The site on serine-pyruvate aminotransferase from Bifidobacterium poses a problem of mixed chemistry. Arginines, a lysine and acidic side chains lie among prolines, small nonpolar residues and loop backbone. A binder must cover the nonpolar surface while compensating polar groups for the water they lose. Here a 92-residue minibinder is edited step by step, each variant being compared with the running best. All structures and binding effects described are computed, not measured.

Target sequence: MAVIRETDIIAGMDAYDTWCDAARKLIGTEPPTRIAPTLPRPTMALAVRYSLHMLETKAPGPGVEVRVAPWGAVKILDGPASDPHNLTPPDVIELDPDVWLRVASGVTTWSEEREAGHISAVGERDDLSAILPLG

Starting binder: QYYFQFNPGANSYRQEWDLPILAVYIAEKEGFDLSSPKDREKIKKLIRKYAKKIGINADDFNLDDVLEDADYQKDTINEVVSKEDIERQLNR

The two are predicted to dock like this:
């Protein structure tokens, strides 16, 4: 159920801050939707997991799966719930890690990433702009 | 139709997630412990076999990272992925 272990919360927050600091240094040097700082794999994983934890805290509910391969997924927003064991189809949003981290941090907007073709979504609840950025 | 489908044509991020999903499935089916170094070696062998069936070259990935990711995400994966969908794709 937990996208990030409780014992990793502080490290996750630090990793997310590290990603944000690195991304901010790249602002103005390349198109915003291409910003993708090079960081160690464990730092990227923690940053993604922590930011998904922020998302599920801000917008709790079983209604929409947000998947950021390869490091995590959360369910957010009000129902109805998807249940793969009962064949209830999900509303699903899929983002690459740097795409997710950009919209979570406000480096880009949801609209900018959608216009860039970086958001994969199935279902009616496919626009998270009202709850972004997370911080 | 599958609520979850392996996607060997996707980018490397998605293929790298398909492998932890496969690892969780293998661990549950065989009764292996994802945190055990001994069991992890057994799971790696089966990942290589099953990855071929779904069109993923497991050699392109670090299987130690795959198993750590699987162990970390096992509860999430069990919540969002149907084992019936995995079995139908593997037993085709």
């Amino acid at each position: 159920m937990a996208v990030i272990r409780e014992t990793d919360i502080i490290a996750g927050m630090d990793a997310y801050d590290t990603w944000c600091d690195a991304a901010r240094k790249l602002i103005g040097t390349e198109p915003p939707t291409r910003i993708a700082p090079t960081l160690p794999r464990p730092t990227m994983a923690l940053a993604v997991r922590y930011s998904l934890h922020m998302l599920e805290t801000k917008a709790p509910g079983p209604g929409v799966e947000v998947r950021v391969a390869p490091w995590g997924a959360v369910k957010i927003l009000d129902g109805p719930a998807s249940d793969p064991h009962n064949l209830t189809p999900p509303d699903v949003i899929e983002l690459d890690p740097d795409v997710w981290l950009r919209v979570a941090s406000g480096v880009t907007t949801w609209s900018e990433e959608r216009e860039a073709g970086h958001i994969s979504a199935v279902g009616e609840r496919d626009d998270l702009s009202a709850i972004l950025p997370l911080g | 139709q599958y609520y979850f489908q392996f996607n060997p044509g996707a980018n490397s991020y998605r293929q790298e997630w398909d492998l932890p999903i496969l690892a969780v499935y293998i661990a549950e089916k065989e009764g292996f412990d994802l945190s055990s170094p001994k069991d992890r070696e057994k799971i790696k062998k089966l990942i290589r076999k099953y990855a071929k069936k779904i069109g993923i070259n497991a050699d392109d990935f670090n299987l130690d990272d795959v198993l750590e990711d699987a162990d970390y995400q096992k509860d999430t994966i069990n919540e969002v992925v149907s084992k019936e969908d995995i079995e139908r794709q593997l037993n085709r």

## Step 1: positions 13, 32 and 72

The binder receives aspartate in place of Tyr13, leucine in place of Phe32 and lysine in place of Tyr72. Tyr13, in helix 1, rests against target Pro70, Asp96 and Pro97; the loop residue Phe32 has no lasting target contact. Tyr72, in helix 3, lies against target Ile4, Arg5, Asp8 and Arg49, hydrogen-bonding to Asp8 and the Arg5 backbone.

In silico, these edits should lower affinity greatly, and they are discarded. No reliable binding arrangement emerges. Lysine near the target's arginines may be unfavorable, but the three effects cannot be separated.

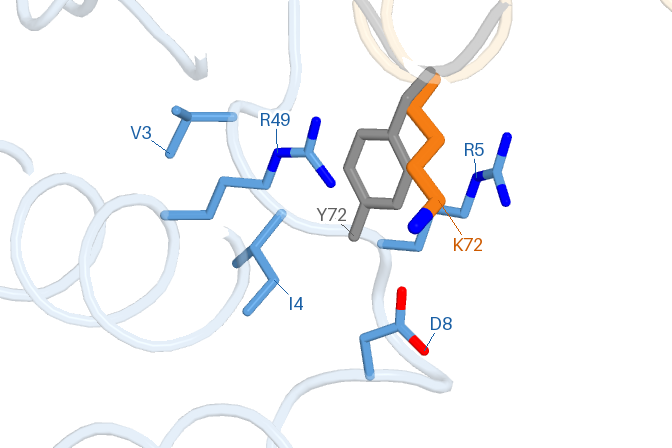
Lysine (orange) in place of Tyr72 (gray), overlaid on the earlier pose with target residues (blue) including Arg5, Asp8 and Arg49. These views use one predicted model apiece and draw its polar contacts as dashes; the text goes by what most predictions agree on, which may be fewer bonds.

## Step 2: positions 3 and 79

Next come phenylalanine in place of Tyr3 and histidine in place of Glu79. The binder's Tyr3, in a loop, covers target Pro84 and Leu87 through Pro90, hydrogen-bonding to the Leu87 backbone. Glu79, in helix 3, forms a salt bridge with target Lys75.

Predicted binding holds about level, and the running best stands. The binder shifts, Phe3 loses steady contact and His79 only grazes target Pro84. New contacts from binder Trp17 to target Gly72 and Glu94 may compensate.

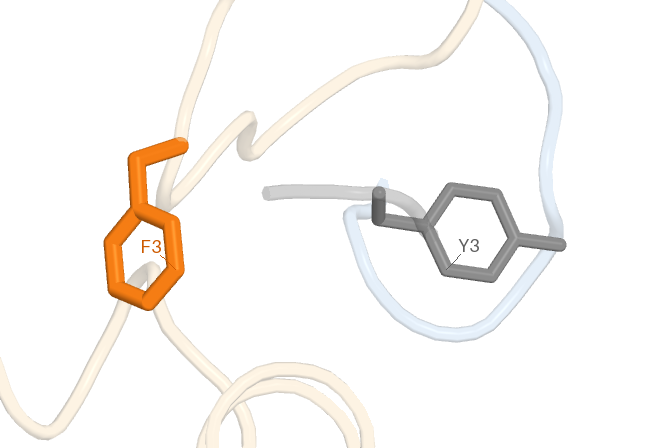
Phenylalanine in place of Tyr3, overlaid in the new pose, with no target residue near enough to draw.

## Step 3: positions 65, 72 and 82

This step puts lysine in place of Asp65, isoleucine in place of Tyr72 and isoleucine in place of Ser82. Asp65, in helix 3, meets target Arg41, Tyr72 bonds to target Arg5 and Asp8, and the loop residue Ser82 touches target Pro84.

The model says the interface weakens severely, so none is kept. The complex cannot be placed with confidence. Lys65 could repel target Arg41, and Ile72 cannot make tyrosine's hydrogen bonds; either might contribute.

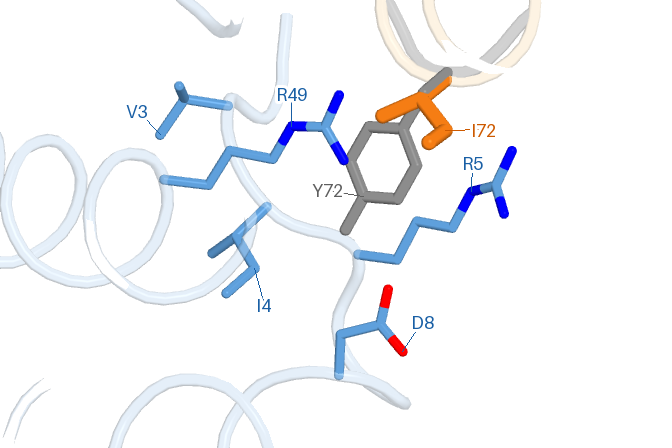
Isoleucine in place of Tyr72, overlaid on the earlier pose beside target Ile4, Arg5, Asp8 and Arg49.

## Step 4: positions 13, 72 and 75

The edits are tryptophan in place of Tyr13, glutamate in place of Tyr72 and leucine in place of Asp75. The tyrosines occupy their patches around target Pro70 and Arg5, respectively, while Asp75, in helix 3, brushes target Met1.

The computed verdict is much worse, and the variant is dropped. Again no dependable pose appears. Tyr72 is replaced in all three such cases, which casts suspicion on that change without isolating it.

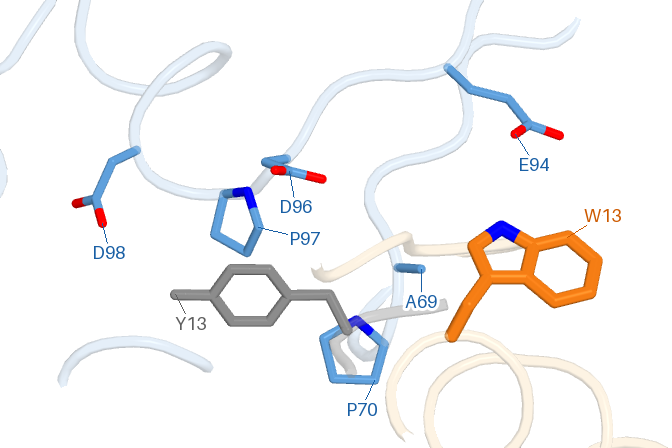
Tryptophan in place of Tyr13, overlaid on the earlier pose near target Pro70, Asp96 and Pro97.

## Step 5: positions 17, 69 and 79

Here the binder has phenylalanine in place of Trp17, leucine in place of Asp69 and leucine in place of Glu79. Trp17, in helix 1, covers target Arg67, Ala69, Pro70 and Ala73. Asp69, in helix 3, pairs with target Arg41 and Arg49, and Glu79 with target Lys75.

These substitutions reduce predicted affinity and are rejected. In a shifted pose, Phe17 meets target Arg67, Gly72 and Ala73, Leu69 meets target Pro70 and Trp71, and Leu79 has no steady partner. The new nonpolar contacts perhaps fail to repay the lost salt bridges.

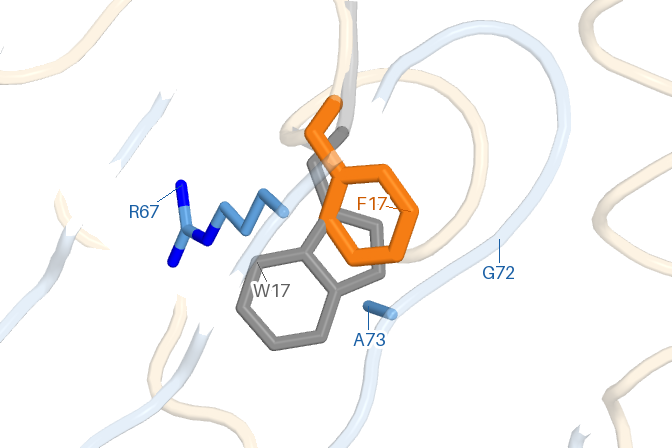
Phenylalanine in place of Trp17, overlaid in the new pose with target Arg67, Gly72 and Ala73.

## Step 6: position 75

Leucine in place of Asp75, which only skims target Met1, is now tested alone.

Introducing it decreases computed affinity, so aspartate stays. Leu75 gets no better hold on that methionine, and the binder shifts, withdrawing its Tyr3 from target Thr88, Pro89 and Pro90. The leucine probably remains exposed, earning little from burial.

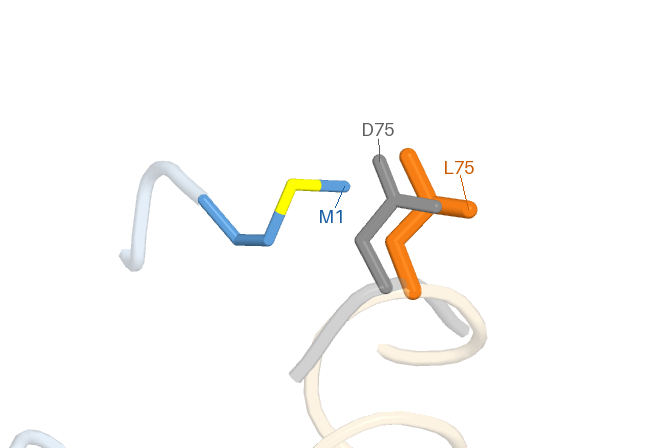
Leucine in place of Asp75, near target Met1.

## Step 7: positions 3 and 17

The binder takes isoleucine in place of Tyr3, which lies along the target's Leu87 loop, and methionine in place of Trp17, which spans the patch from target Arg67 to Ala73.

In silico, the pair should lower affinity, and it is set aside. Ile3 makes no lasting contact, Met17 retains only target Ala69 and Pro70, and binder Glu16 loses its salt bridge to target Arg41. Reduced coverage by the smaller side chains is a plausible cause.

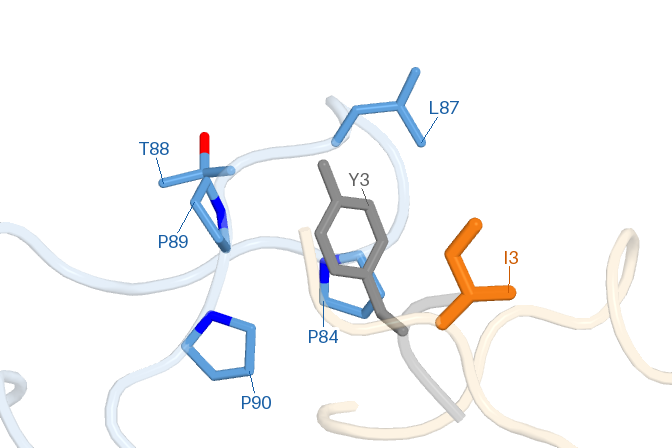
Isoleucine in place of Tyr3, beside target Pro84 and Leu87 through Pro90.

## Step 8: position 16

The edit is histidine in place of Glu16, a helix 1 residue that pairs with target Arg41 and leans on target Pro70.

Predicted binding worsens, and glutamate is retained. The pose shifts, and His16 merely grazes target Pro70. A mostly neutral, rigid ring seems to supply neither the charge pairing nor a snug fit against the proline.

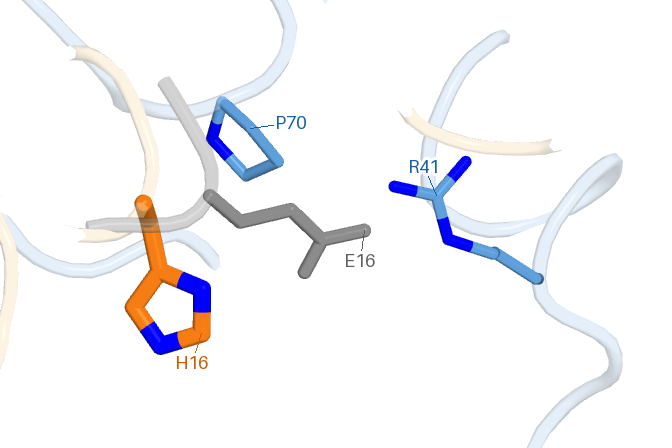
Histidine in place of Glu16, with target Arg41 and Pro70.

## Step 9: positions 65, 68 and 72

Helix 3 receives asparagine in place of Asp65, arginine in place of Glu68 and phenylalanine in place of Tyr72. Asp65 adjoins target Arg41, Glu68 lightly contacts target Arg5, and Tyr72 bonds to target Arg5 and Asp8.

The model indicates a far weaker interface, and the edits are abandoned. No trustworthy pose results. The helix becomes more positive opposite target arginines and also loses the tyrosine hydroxyl, and either change could matter.

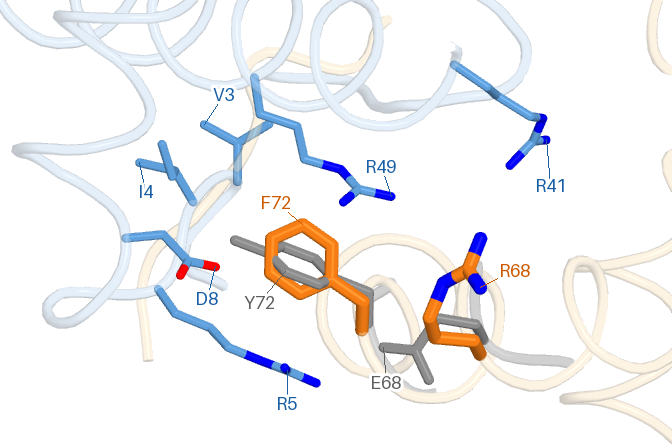
Phenylalanine in place of Tyr72 and arginine in place of Glu68, overlaid on the earlier pose near target Arg5, Asp8, Arg41 and Arg49.

## Step 10: position 80

This step tries leucine in place of Val80, a helix 3 residue resting against target Glu65.

The prediction is better binding, and the variant becomes the running best. Leu80 reaches both Glu65 and Lys75 on the target's strands. Charged side chains have nonpolar stems, which the longer leucine probably covers more fully. The binder also shifts, loosening the contacts of its Asn11, Tyr13 and Glu16.

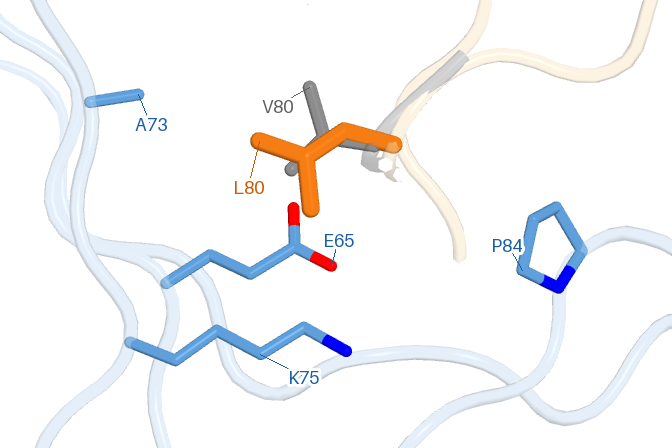
Leucine in place of Val80, with target Glu65, Ala73, Lys75 and Pro84.

## Step 11: position 73

On the Leu80 design, the edit is alanine in place of Gln73. This helix 3 glutamine hydrogen-bonds to the backbone of target Pro70 and Gly72 and touches target Trp71.

The substitution reduces modelled affinity and is not kept. Ala73 has no steady contact, although binder Asp69 gains a hydrogen bond to target Trp71. A methyl group presumably leaves the target's backbone without the partner that the amide provides.

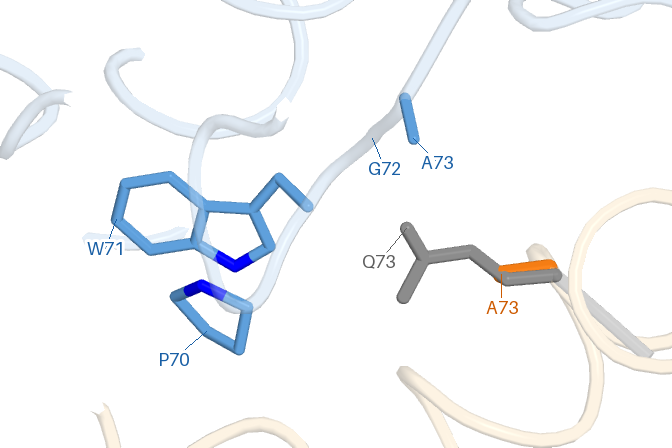
Alanine in place of Gln73, facing target Pro70, Trp71, Gly72 and Ala73.

## Step 12: positions 71 and 82

Next are serine in place of Asp71, a helix 3 residue at the fringe of target Arg5, and threonine in place of Ser82, which touches target Pro84.

Introducing both decreases predicted affinity, so neither goes forward. Ser71 remains marginal, Thr82 loses steady contact, and binder Leu80 parts from target Lys75. Lost packing or lost negative charge could be responsible.

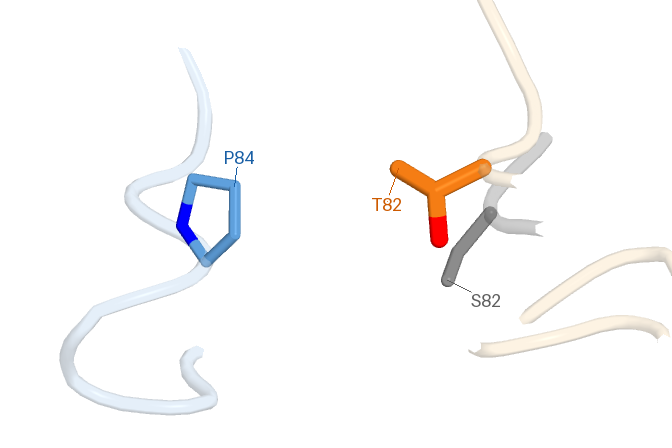
Threonine in place of Ser82, near target Pro84.

## Step 13: position 16

The binder now carries methionine in place of Glu16, which in the running best only brushes target Pro70.

In silico, this should not appreciably alter affinity, and glutamate stays. Met16 settles against that proline, and binder Asn11 regains its hydrogen bond to target Asp96. Unlike in step 8, there is no salt bridge to lose, and a flexible chain may fit better than histidine's ring.

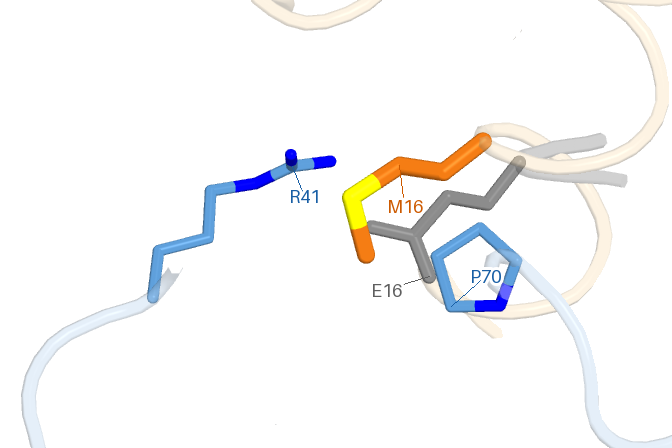
Methionine in place of Glu16, with target Arg41 and Pro70.

## Step 14: position 13

The edit is threonine in place of Tyr13, by now only loosely in touch with target Glu94 and Asp96.

Computed binding holds about steady, and the running best is unchanged. Thr13 has no regular partner, and binder Glu79 loses its salt bridge to target Lys75. The ring apparently contributes little in this pose.

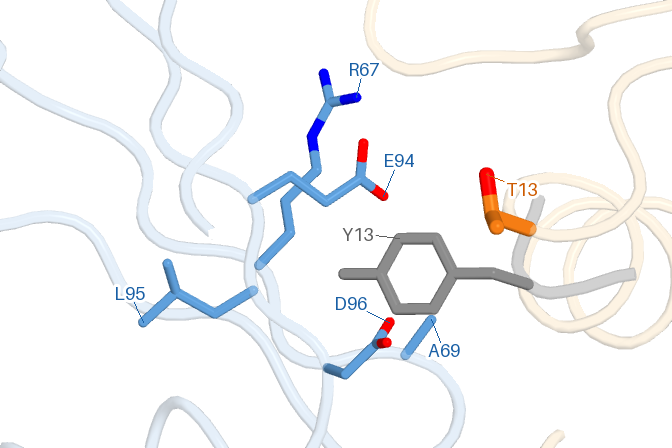
Threonine in place of Tyr13, near target Arg67, Ala69, Glu94 and Asp96.

## Step 15: position 72

Phenylalanine in place of Tyr72 is tested alone. The tyrosine lies against target Arg5 and Arg49 and hydrogen-bonds to target Asp8 and the Arg5 backbone.

The model says the interface weakens greatly, so tyrosine remains. The binder adopts a different pose, with Phe72 against target Arg41, Pro42, Ala45 and Trp71. Only a hydroxyl has been removed, so its hydrogen bonds likely fix the binder's position. This also fits the steps with lysine, isoleucine and glutamate, none of which holds a hydroxyl at the end of a ring.

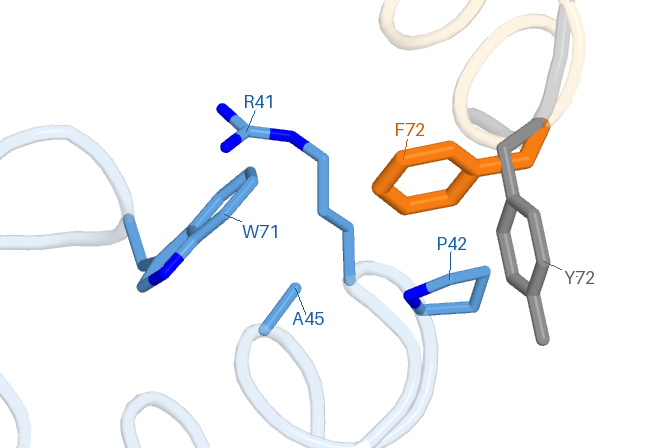
Phenylalanine in place of Tyr72, overlaid in the new pose with target Arg41, Pro42, Ala45 and Trp71.

## Step 16: position 71

This step places methionine in place of Asp71, whose contact with target Arg5 is slight.

The computed verdict is far worse, and the edit is discarded. No credible pose is found. So faint a contact does not explain the result, though longer-range attraction to the arginine may matter, since serine in step 12 also removes the charge.

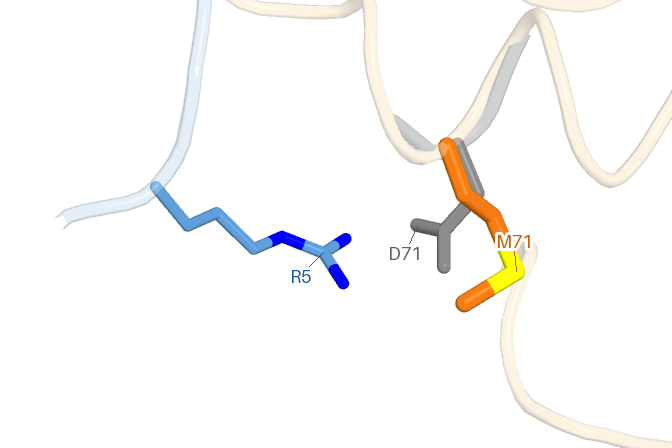
Methionine in place of Asp71, overlaid on the earlier pose near target Arg5.

## Step 17: positions 9, 12 and 60

The binder receives glutamate in place of Gly9 and lysine in place of Asp60, both in loops, and proline in place of Ser12 in helix 1. None of the old residues contacts the target consistently.

The substitutions enhance predicted affinity, and all enter the running best. The new residues also lack steady contacts, but binder Tyr3, Asn11 and Tyr13 recover target Thr88, Asp96 and Pro70, respectively, while binder Gln73 loses its bond to target Gly72. Losing a flexible glycine and gaining a proline may stiffen the start of helix 1, although no edit can be credited individually.

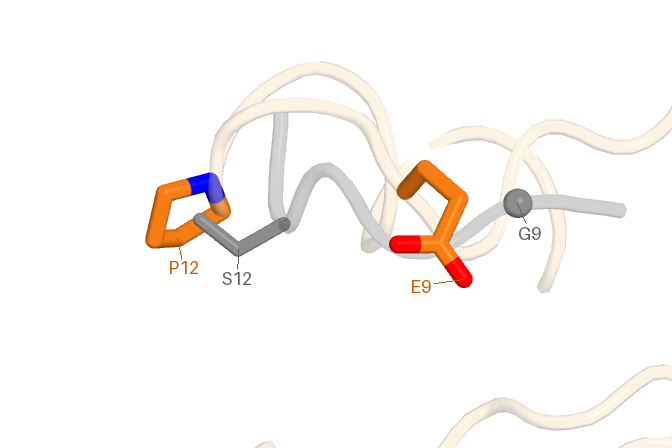
Proline in place of Ser12 and glutamate in place of Gly9, with no target residue close enough to show.

## Step 18: positions 2 and 20

The edits are phenylalanine in place of Tyr2, in a loop, and threonine in place of Pro20, in helix 1. Neither old residue has a steady target partner.

Introducing them increases predicted affinity, and both are kept. Phe2 lies against target Pro89, while Thr20 has no lasting contact. Binder Tyr13 gains target Ala69 and binder Asp69 bonds to target Trp71, though binder Tyr3 leaves target Pro84. Aromatic rings pack well against proline, and removing Pro20 may regularize the helix; either could help.

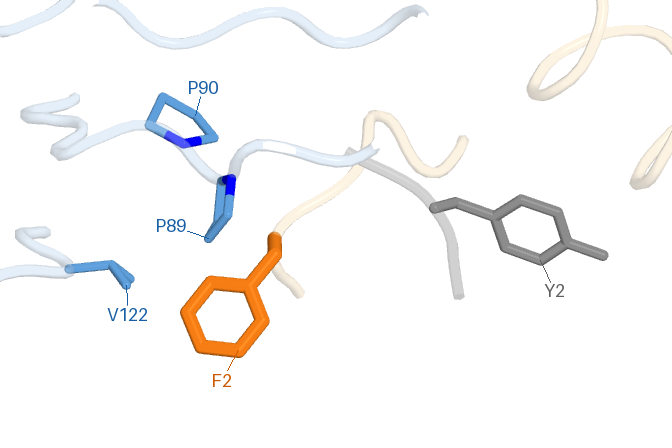
Phenylalanine in place of Tyr2, overlaid in the new pose with target Pro89, Pro90 and Val122.

## The resulting design

The overall best, from step 18, carries Phe2, Glu9, Pro12, Thr20, Lys60 and Leu80. It is predicted to bind far better than the starting design, with a confidently modelled interface.

Final binder: QFYFQFNPEANPYRQEWDLTILAVYIAEKEGFDLSSPKDREKIKKLIRKYAKKIGINADKFNLDDVLEDADYQKDTINELVSKEDIERQLNR

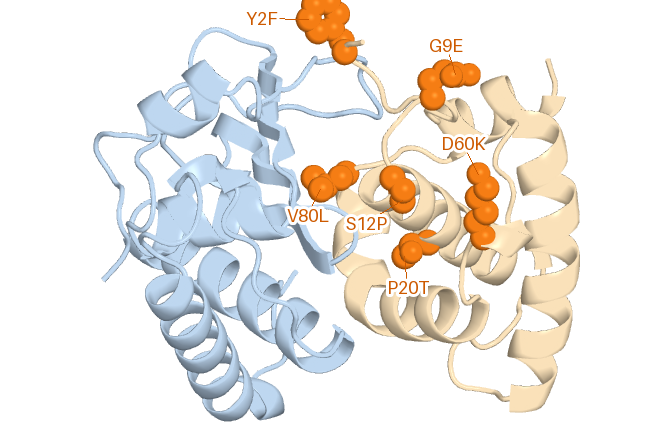
The final complex, with the target pale blue, the binder pale orange and side chains that differ from the start as orange spheres.

## What the target asks of a binder

The predictions favor an interface centered on the binder's helix 3. Position 72 needs tyrosine, bonding to target Asp8 and the Arg5 backbone. Position 73 favors glutamine against the target's Pro70 backbone, and position 80 prefers leucine to valine over target Glu65 and Lys75. Aspartates at 65 and 69 complement target Arg41 and Arg49, though neither is tested alone.

On that same combined evidence, the predictions favor tryptophan at binder position 17, over target Arg67, Ala69 and Pro70, and aromatic rings at 2 and 3 beside the target's Leu87 loop. Binder positions 13 and 16 tolerate threonine and methionine when loosely engaged. Residues outside the interface also merit attention, since editing them can improve computed binding.

The changes to avoid are removing the binder's Tyr72 hydroxyl, shortening Gln73 to alanine, putting histidine at 16, and exchanging the peripheral Asp71 or Asp75 for a nonpolar side chain. Adding positive charge opposite the target's arginines also looks unwise, though it is tried only alongside the loss of Tyr72.